Tuning a minibinder against limonene-1,2-epoxide hydrolase

The target was limonene-1,2-epoxide hydrolase from Hoyosella: MTETSQTTHLAQVTSSALAVPGDPFDVVREFVAALQEGDIEICLSHLHEDVVFHPAPLPPVHGKAAVARQLQLLRLLARRISIQTHNIAANGGVVLTERTHTIELGPIPVDFWTWGTFELVDGKIALWRERFDIAELSFAAARGIAQAATALQIESRRG

The starting design was an 81-residue minibinder: DDDIEDLFRRLRMSRRELERYFEDAYREFKREAGGRANRRLIEEFAKVFFDLFFFLAGIDDPDEIELFEELREEFLRRVLR

The two are predicted to dock like this:
Amino acid sequence: MTETSQTTHLAQVTSSALAVPGDPFDVVREFVAALQEGDIEICLSHLHEDVVFHPAPLPPVHGKAAVARQLQLLRLLARRISIQTHNIAANGGVVLTERTHTIELGPIPVDFWTWGTFELVDGKIALWRERFDIAELSFAAARGIAQAATALQIESRRG
Amino acid sequence: DDDIEDLFRRLRMSRRELERYFEDAYREFKREAGGRANRRLIEEFAKVFFDLFFFLAGIDDPDEIELFEELREEFLRRVLR
């Protein structure tokens, strides 16, 4: 008998509103899934033309075309993206998420914890803000590279 | 040079701030890697650091990327001396 955070989240989602076209929770869930799969076309289908992507603490990026290029850059850099959603809650047209991303840059895994805010307009994501700590991310990158040193030595022995 | 100053201004981050993040992360990398931190691995550290920065800052213009690649080499020189 185990109560999980998924059970709590389901209760919150099912109690918020009837499922309708463009339901903010479903839109964000689908967007995050597409981001993990590297399916840029599906990601873009959920974005408002005037979307703002705000990777706080860095300044926002404006417009669907600019965000599309940033997603293409991510896909080029990342061999794999894995997203663990810890918590998700919807309040009207706003969806709040707590996630951990693992981005594999070649053999180097970089984990970062982020708090995402999504605001929807007409069923499309108009604001995508990620809050993360630059120092924490930098240290995660440093640790990922140090760990990869062992994997690089193993790969060298097999060559 | 006016281009890289404009870029930092747009990012609301100074060159010194980025250098400090790089240096702090480098110290953590060295601590974790220990004796395995050879030149090749240090160069990979710098590449990953800047690749993540490009992604998060939305830097995809080839001219802007080139400016930051020059900066990466400068930061590398400082930690490799």

The site was largely hydrophobic. The binder's second helix lay along a target helix running from Ile134 to Gln153. Its third helix touched that same stretch and reached across to the target's strand residues Leu105 and Val110, and to another helix bearing Gln70, Leu74 and Leu77.

All structures and binding outcomes here came from computer prediction, not measurement. Each candidate was built on the best design so far, called the reference, and compared with it. Changed residues always belong to the binder, and the partners they touch belong to the target.

Candidate 1 put arginine in place of Leu52, a third-helix residue that rested against Leu105 and Val110. It was a far poorer predicted binder than the starting design. No reliable bound arrangement emerged, probably because this greasy patch could not accommodate a charge.

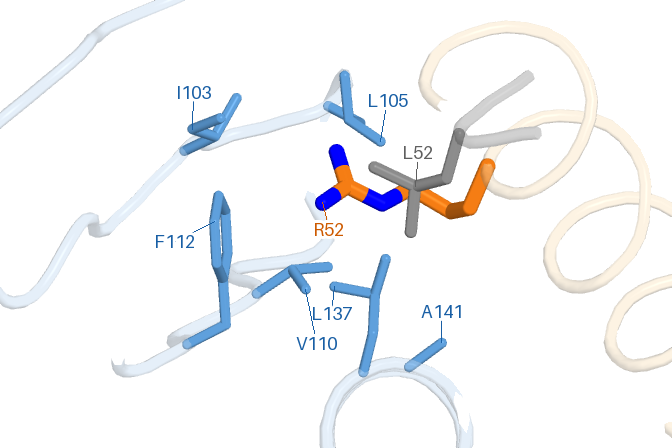
Arginine (new, orange) in place of Leu52 (old, gray), with target residues in blue, including Leu105, Val110 and Leu137. Dashes in these pictures mark polar contacts in a single prediction; the text counts only contacts that most of the models share.

Candidate 2 tried methionine in place of Leu41, which touched Ile145 and Ala149, and glutamate in place of Asp51, which touched Leu77. These third-helix changes made a poorer predicted binder. Methionine kept only Ala149, glutamate merely grazed Leu77, and the binder's Ala33 and Arg36 lost their contacts, suggesting looser packing along the target helix.

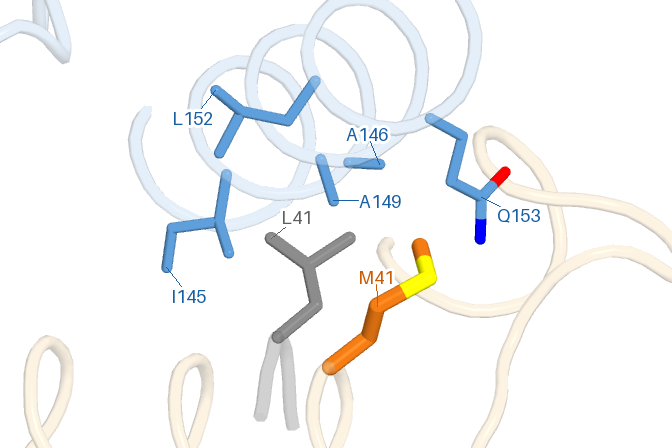
Methionine in place of Leu41, near the target's Ile145 and Ala149.

Candidate 3 had glutamine in place of Glu28, which lay against Phe139 and Ala142 and formed a salt bridge with Arg143, plus leucine in place of Glu44, which brushed Ile145. Predicted binding was about the same. Glutamine kept the packing without the salt bridge, while leucine reached Ile108, so gains and losses may have cancelled.

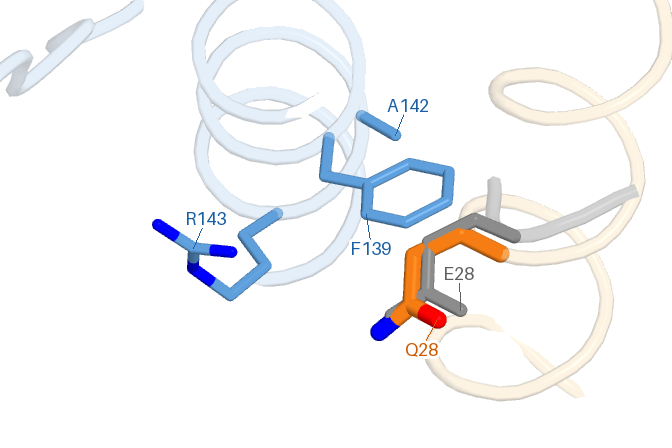
Glutamine in place of Glu28, with the target's Phe139, Ala142 and Arg143.

Candidate 4 used isoleucine in place of Phe55, which leaned on Gln70 and Leu74 near the end of the third helix. This was a better predicted binder and became the reference. Isoleucine preserved a backbone hydrogen bond to Gln70 and settled against Leu74 and Leu77, whose surface perhaps suited a compact, branched side chain better than a ring.

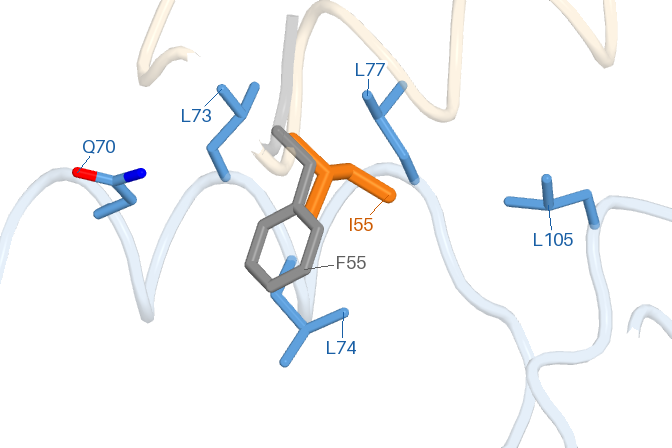
Isoleucine in place of Phe55, beside the target's Gln70, Leu74 and Leu77.

Candidate 5 combined tyrosine in place of Phe29, which touched Ala142, Ile145 and Ala146, with tryptophan in place of Phe49, which touched Ser138. The result was a poorer predicted binder. Both kept their partners, and tryptophan added a hydrogen bond to Ser138, but contacts elsewhere with Ile145, Ala146 and Gln153 disappeared. The extra bulk may have pushed the helices apart.

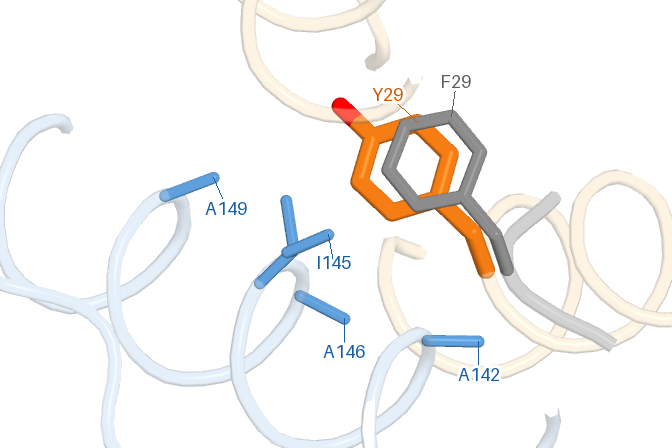
Tyrosine in place of Phe29, with the target's Ala142, Ile145 and Ala146.

Candidate 6 changed the second helix, with glycine in place of Ala25, which sat on Ser138, and isoleucine in place of Glu32, which lay against Arg143. A better predicted binder resulted, and both changes were carried forward. The backbones of the binder's Gly25 and Tyr21 now hydrogen-bonded to Ser138, while isoleucine covered Arg143 and Ala146. Losing a methyl group may have allowed a closer approach, though the added nonpolar surface could equally have helped.

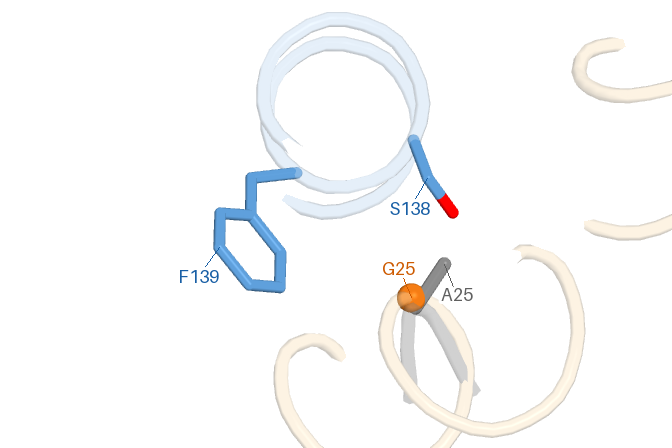
Glycine in place of Ala25, beside the target's Ser138 and Phe139.

Candidate 7 put valine in place of Ala57, at the end of the third helix, which skimmed the target's Leu58 and Gln70. It was a poorer predicted binder. Valine made only glancing contacts, and the binder's Leu56 shifted from Leu137 toward Leu58, hinting that the branched side chain disturbed its neighbor's fit.

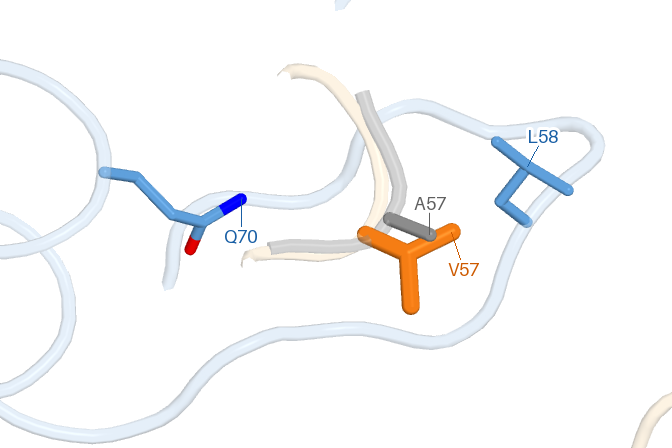
Valine in place of Ala57, near the target's Leu58 and Gln70.

Candidate 8 had alanine in place of Glu28 (on Phe139 and Ala142), tyrosine in place of Phe45 (on Ala141 and Ala142), and serine in place of the loop residue Gly58 (grazing Gln70 and Leu73). Together they gave a poorer predicted binder. Serine hydrogen-bonded to Gln70, but alanine missed Ala142, and the binder's Gly25 lost its bond to Ser138. Tyrosine stayed on the alanines, where its hydroxyl may have been costly to bury.

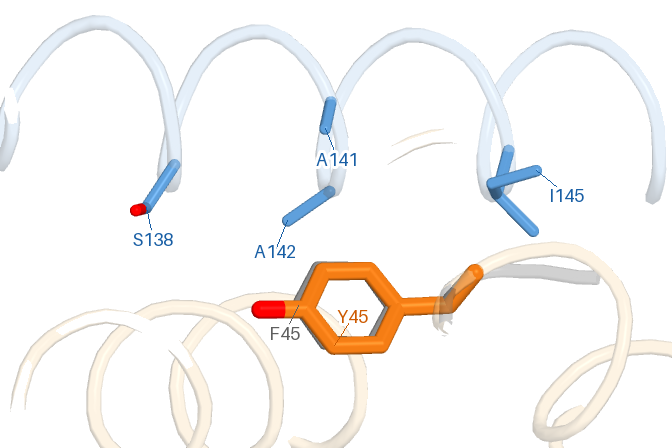
Tyrosine in place of Phe45, with the target's Ala141 and Ala142.

Candidate 9 again used glutamine in place of Glu28 (on Phe139 and Ala142), now with two loop changes: isoleucine in place of Arg36 (brushing Thr150 and Gln153) and asparagine in place of Ile59 (brushing Leu73). This was a poorer predicted binder. Glutamine kept its partners and isoleucine met Ala149 and Gln153, but asparagine found no stable contact. The binder's Leu56 also lost its backbone bond to Gln70, so the nearby loop may have been unsettled.

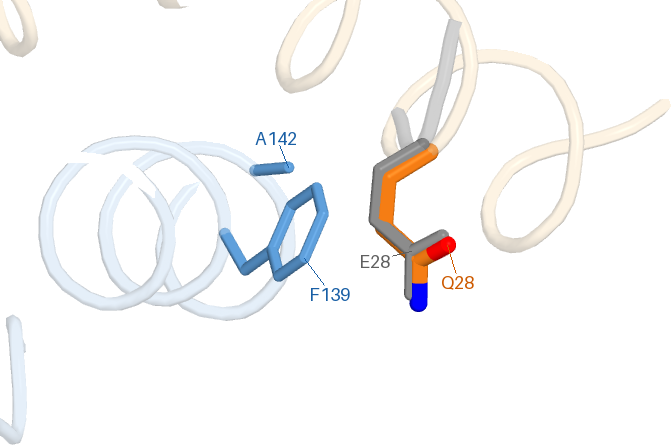
Glutamine in place of Glu28, beside the target's Phe139 and Ala142.

Candidate 10 tried glutamate in place of Asp60, a loop residue resting on Leu73. It was a comparable predicted binder, and the reference stood. The longer side chain left Leu73 for a salt bridge with Arg69, apparently an even trade.

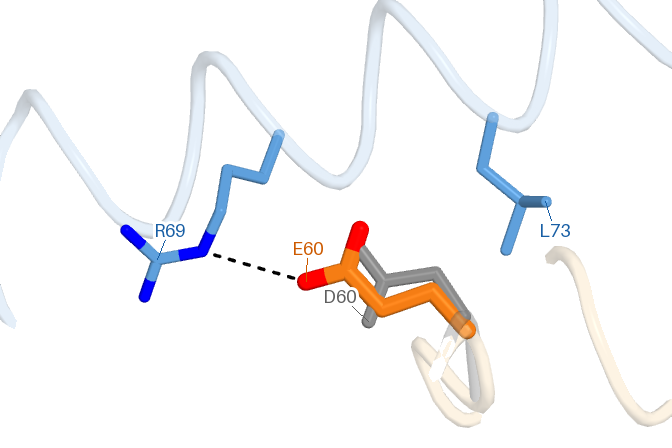
Glutamate in place of Asp60, with the target's Arg69 and Leu73.

Candidate 11 carried leucine in place of Phe49 (on Ser138), valine in place of Phe53 (skimming the target's Leu58), and leucine in place of Ile59 (skimming Leu73). The outcome was a far poorer predicted binder. Leu49 touched Ser138 and Ala141, Val53 had no lasting partner, and Leu59 stayed marginal. The binder's Tyr21 lost Ala135 and its bond to Ser138, so the missing rings may have braced the binder's own helices.

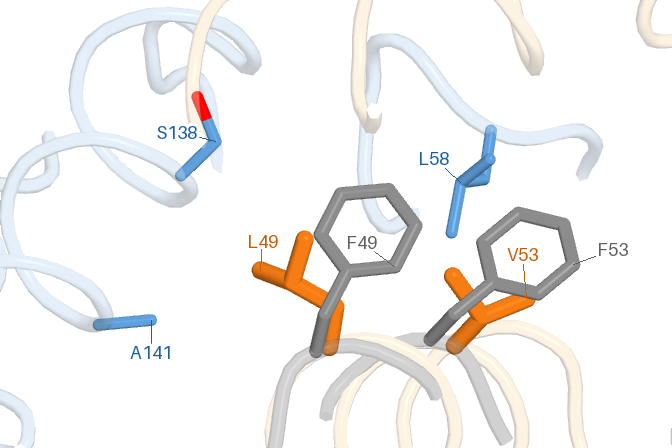
Leucine in place of Phe49 and valine in place of Phe53, near the target's Leu58, Ser138 and Ala141.

Candidate 12 put threonine in place of Tyr21, a second-helix residue that covered Ile134 and Ala135. That made a poorer predicted binder. Threonine retained Ile134 and the backbone bond to Ser138, but was probably too short to cover Ala135 as well.

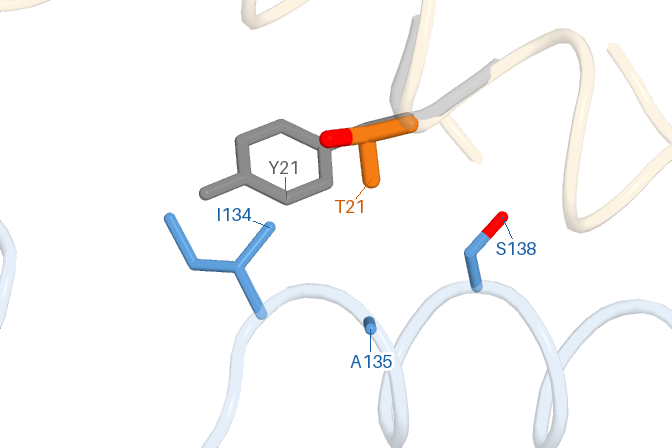
Threonine in place of Tyr21, with the target's Ile134, Ala135 and Ser138.

Candidate 13 paired arginine in place of Tyr21 (on Ile134 and Ala135) with histidine in place of Phe45 (on Ala141 and Ala142). It was a much poorer predicted binder. Both residues kept the old partners, so the contacts did not explain the drop. One plausible cause was the cost of pulling polar groups out of water onto nonpolar surfaces.

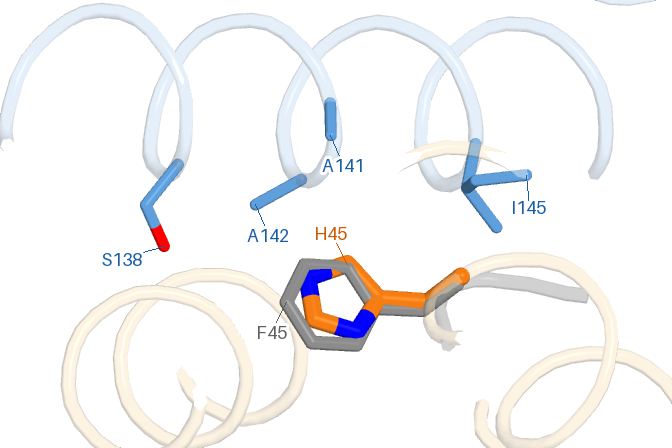
Histidine in place of Phe45, beside the target's Ala141 and Ala142.

Candidate 14 had arginine in place of Glu28 (on Phe139 and Ala142), serine in place of Arg36 (grazing Thr150 and Gln153), and valine in place of Leu52 (on Leu105, Val110 and Leu137). A far poorer predicted binder emerged. Serine hydrogen-bonded to Gln153 and arginine kept the packing, but its charge sat close to Arg143, and valine fell short of Leu105. Repulsion, an underfilled patch, or both could have been responsible.

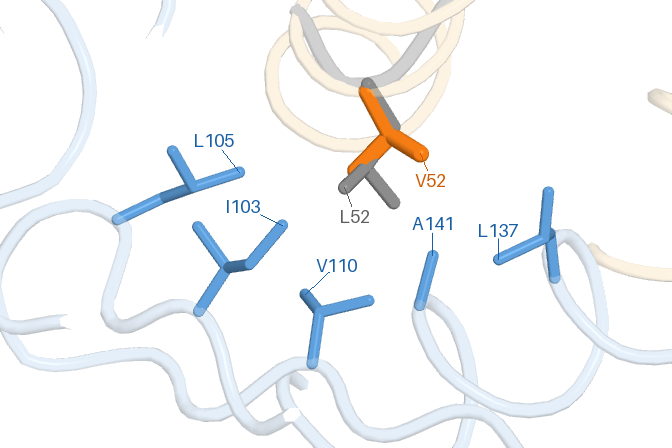
Valine in place of Leu52, with the target's Leu105, Val110 and Leu137.

Candidate 15 used isoleucine in place of Asp24 (on Phe139), leucine in place of Arg40 (brushing Leu152), and leucine in place of Phe54 (brushing Leu73 and Leu77). Predicted binding hardly moved, and none was kept. Isoleucine stayed on Phe139, Leu40 had no consistent partner, and Leu54 only skimmed Leu73, suggesting tolerant positions at the rim.

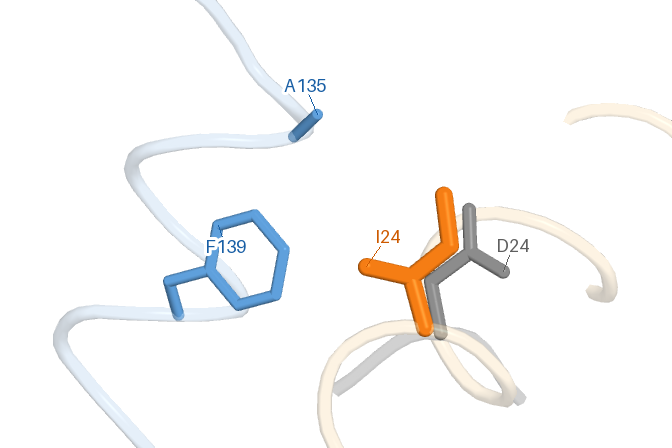
Isoleucine in place of Asp24, near the target's Ala135 and Phe139.

Candidate 16 put glutamate in place of Asp51, which grazed Leu77 and Leu105, and phenylalanine in place of Leu56, which touched Phe132 and Leu137. The pair produced a better predicted binder, the new reference. Glutamate remained peripheral, while phenylalanine kept the old contacts, including the backbone bond to Gln70, and added Ile103 and Phe112. A fuller hydrophobic pocket was a plausible reason, although neither change was tested alone.

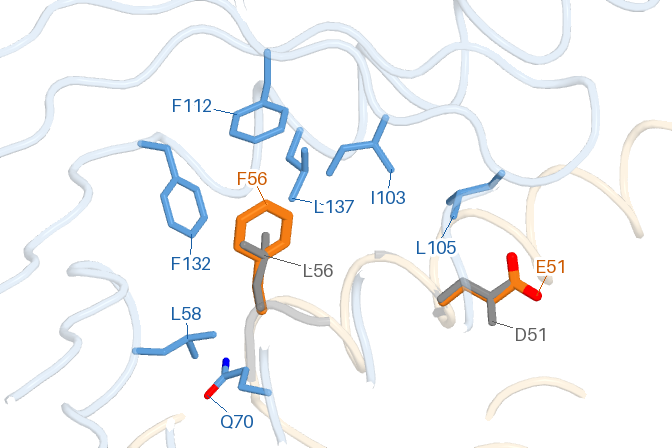
Phenylalanine in place of Leu56 and glutamate in place of Asp51, with the target's Ile103, Leu105, Phe112 and Phe132.

Candidate 17 combined threonine in place of Asp2, leucine in place of Phe29, and methionine in place of Ala33. Of the old residues, only Phe29 had stable partners: Ala142, Ile145 and Ala146. This was a better predicted binder and took over as the reference. Leucine kept Ala142 and Ile145, methionine reached Ala146 and Ala149, and threonine stayed off the interface. Spreading the packing along the target helix may have helped, but the individual effects were not separated.

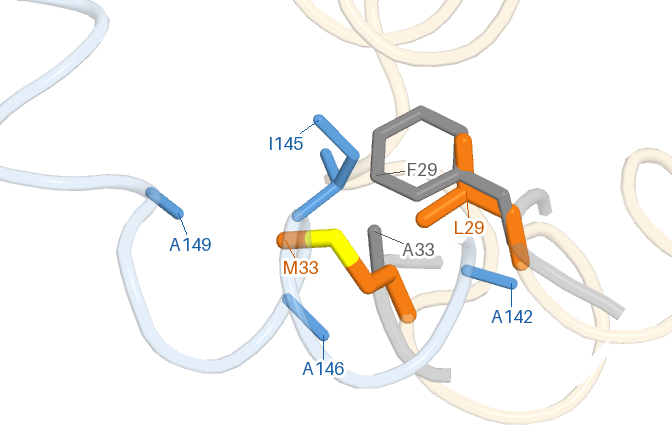
Leucine in place of Phe29 and methionine in place of Ala33, along the target's Ala142, Ile145, Ala146 and Ala149.

Candidate 18 tried tyrosine in place of Leu41 (on Ile145 and Ala149) and leucine in place of Asp60 (on Leu73 and, by now, salt-bridged to Arg69). It was a similar predicted binder and was not adopted. Tyrosine held the same partners and leucine lay against Arg69 and Leu73, so added packing may have offset the lost charge pair.

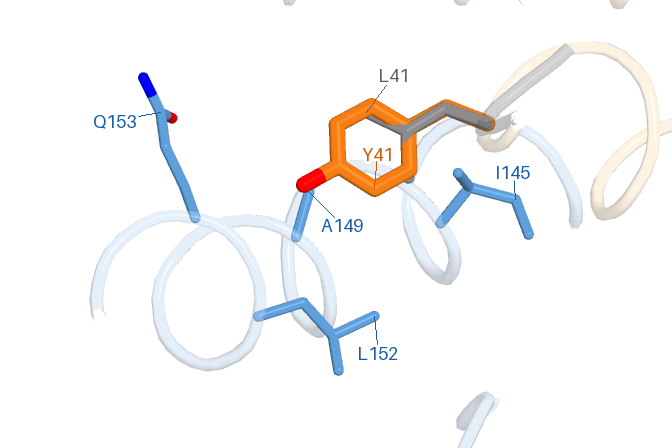
Tyrosine in place of Leu41, beside the target's Ile145 and Ala149.

The best design was candidate 17, a far better predicted binder than the start, carrying Thr2, Gly25, Leu29, Ile32, Met33, Glu51, Ile55 and Phe56: DTDIEDLFRRLRMSRRELERYFEDGYRELKRIMGGRANRRLIEEFAKVFFELFFIFAGIDDPDEIELFEELREEFLRRVLR

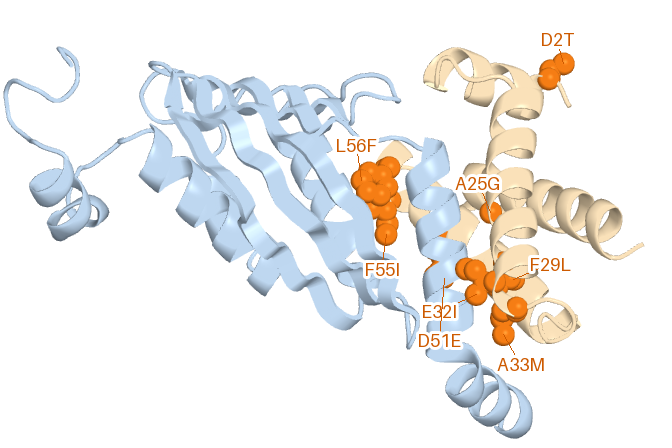
The final complex, with the target pale blue, the binder pale orange, and side chains that differ from the start as orange spheres.

The predictions favored a mostly nonpolar binder face with side chains sized to fit. On the second helix, that meant tyrosine at 21 over Ile134 and Ala135, glycine at 25 beside Ser138, and hydrophobic residues at 29, 32 and 33 along Ala142 to Ala149. On the third, it meant phenylalanines at 45 and 49, leucine at 52 on the strand patch, isoleucine at 55 against Leu74 and Leu77, and a ring at 56 by Phe112 and Phe132. Backbone hydrogen bonds to Ser138 and Gln70 accompanied this packing, while binder positions 24, 40, 54 and 60 were tolerant.

The predictions disfavored arginine at binder position 52, a short side chain at 21 and valine at 57. With less certainty, because the changes came in groups, they also argued against polar rings at 45, extra bulk at 29 and 49, losing the rings at 49 and 53, shortening 52, and a positive charge facing the target's Arg143.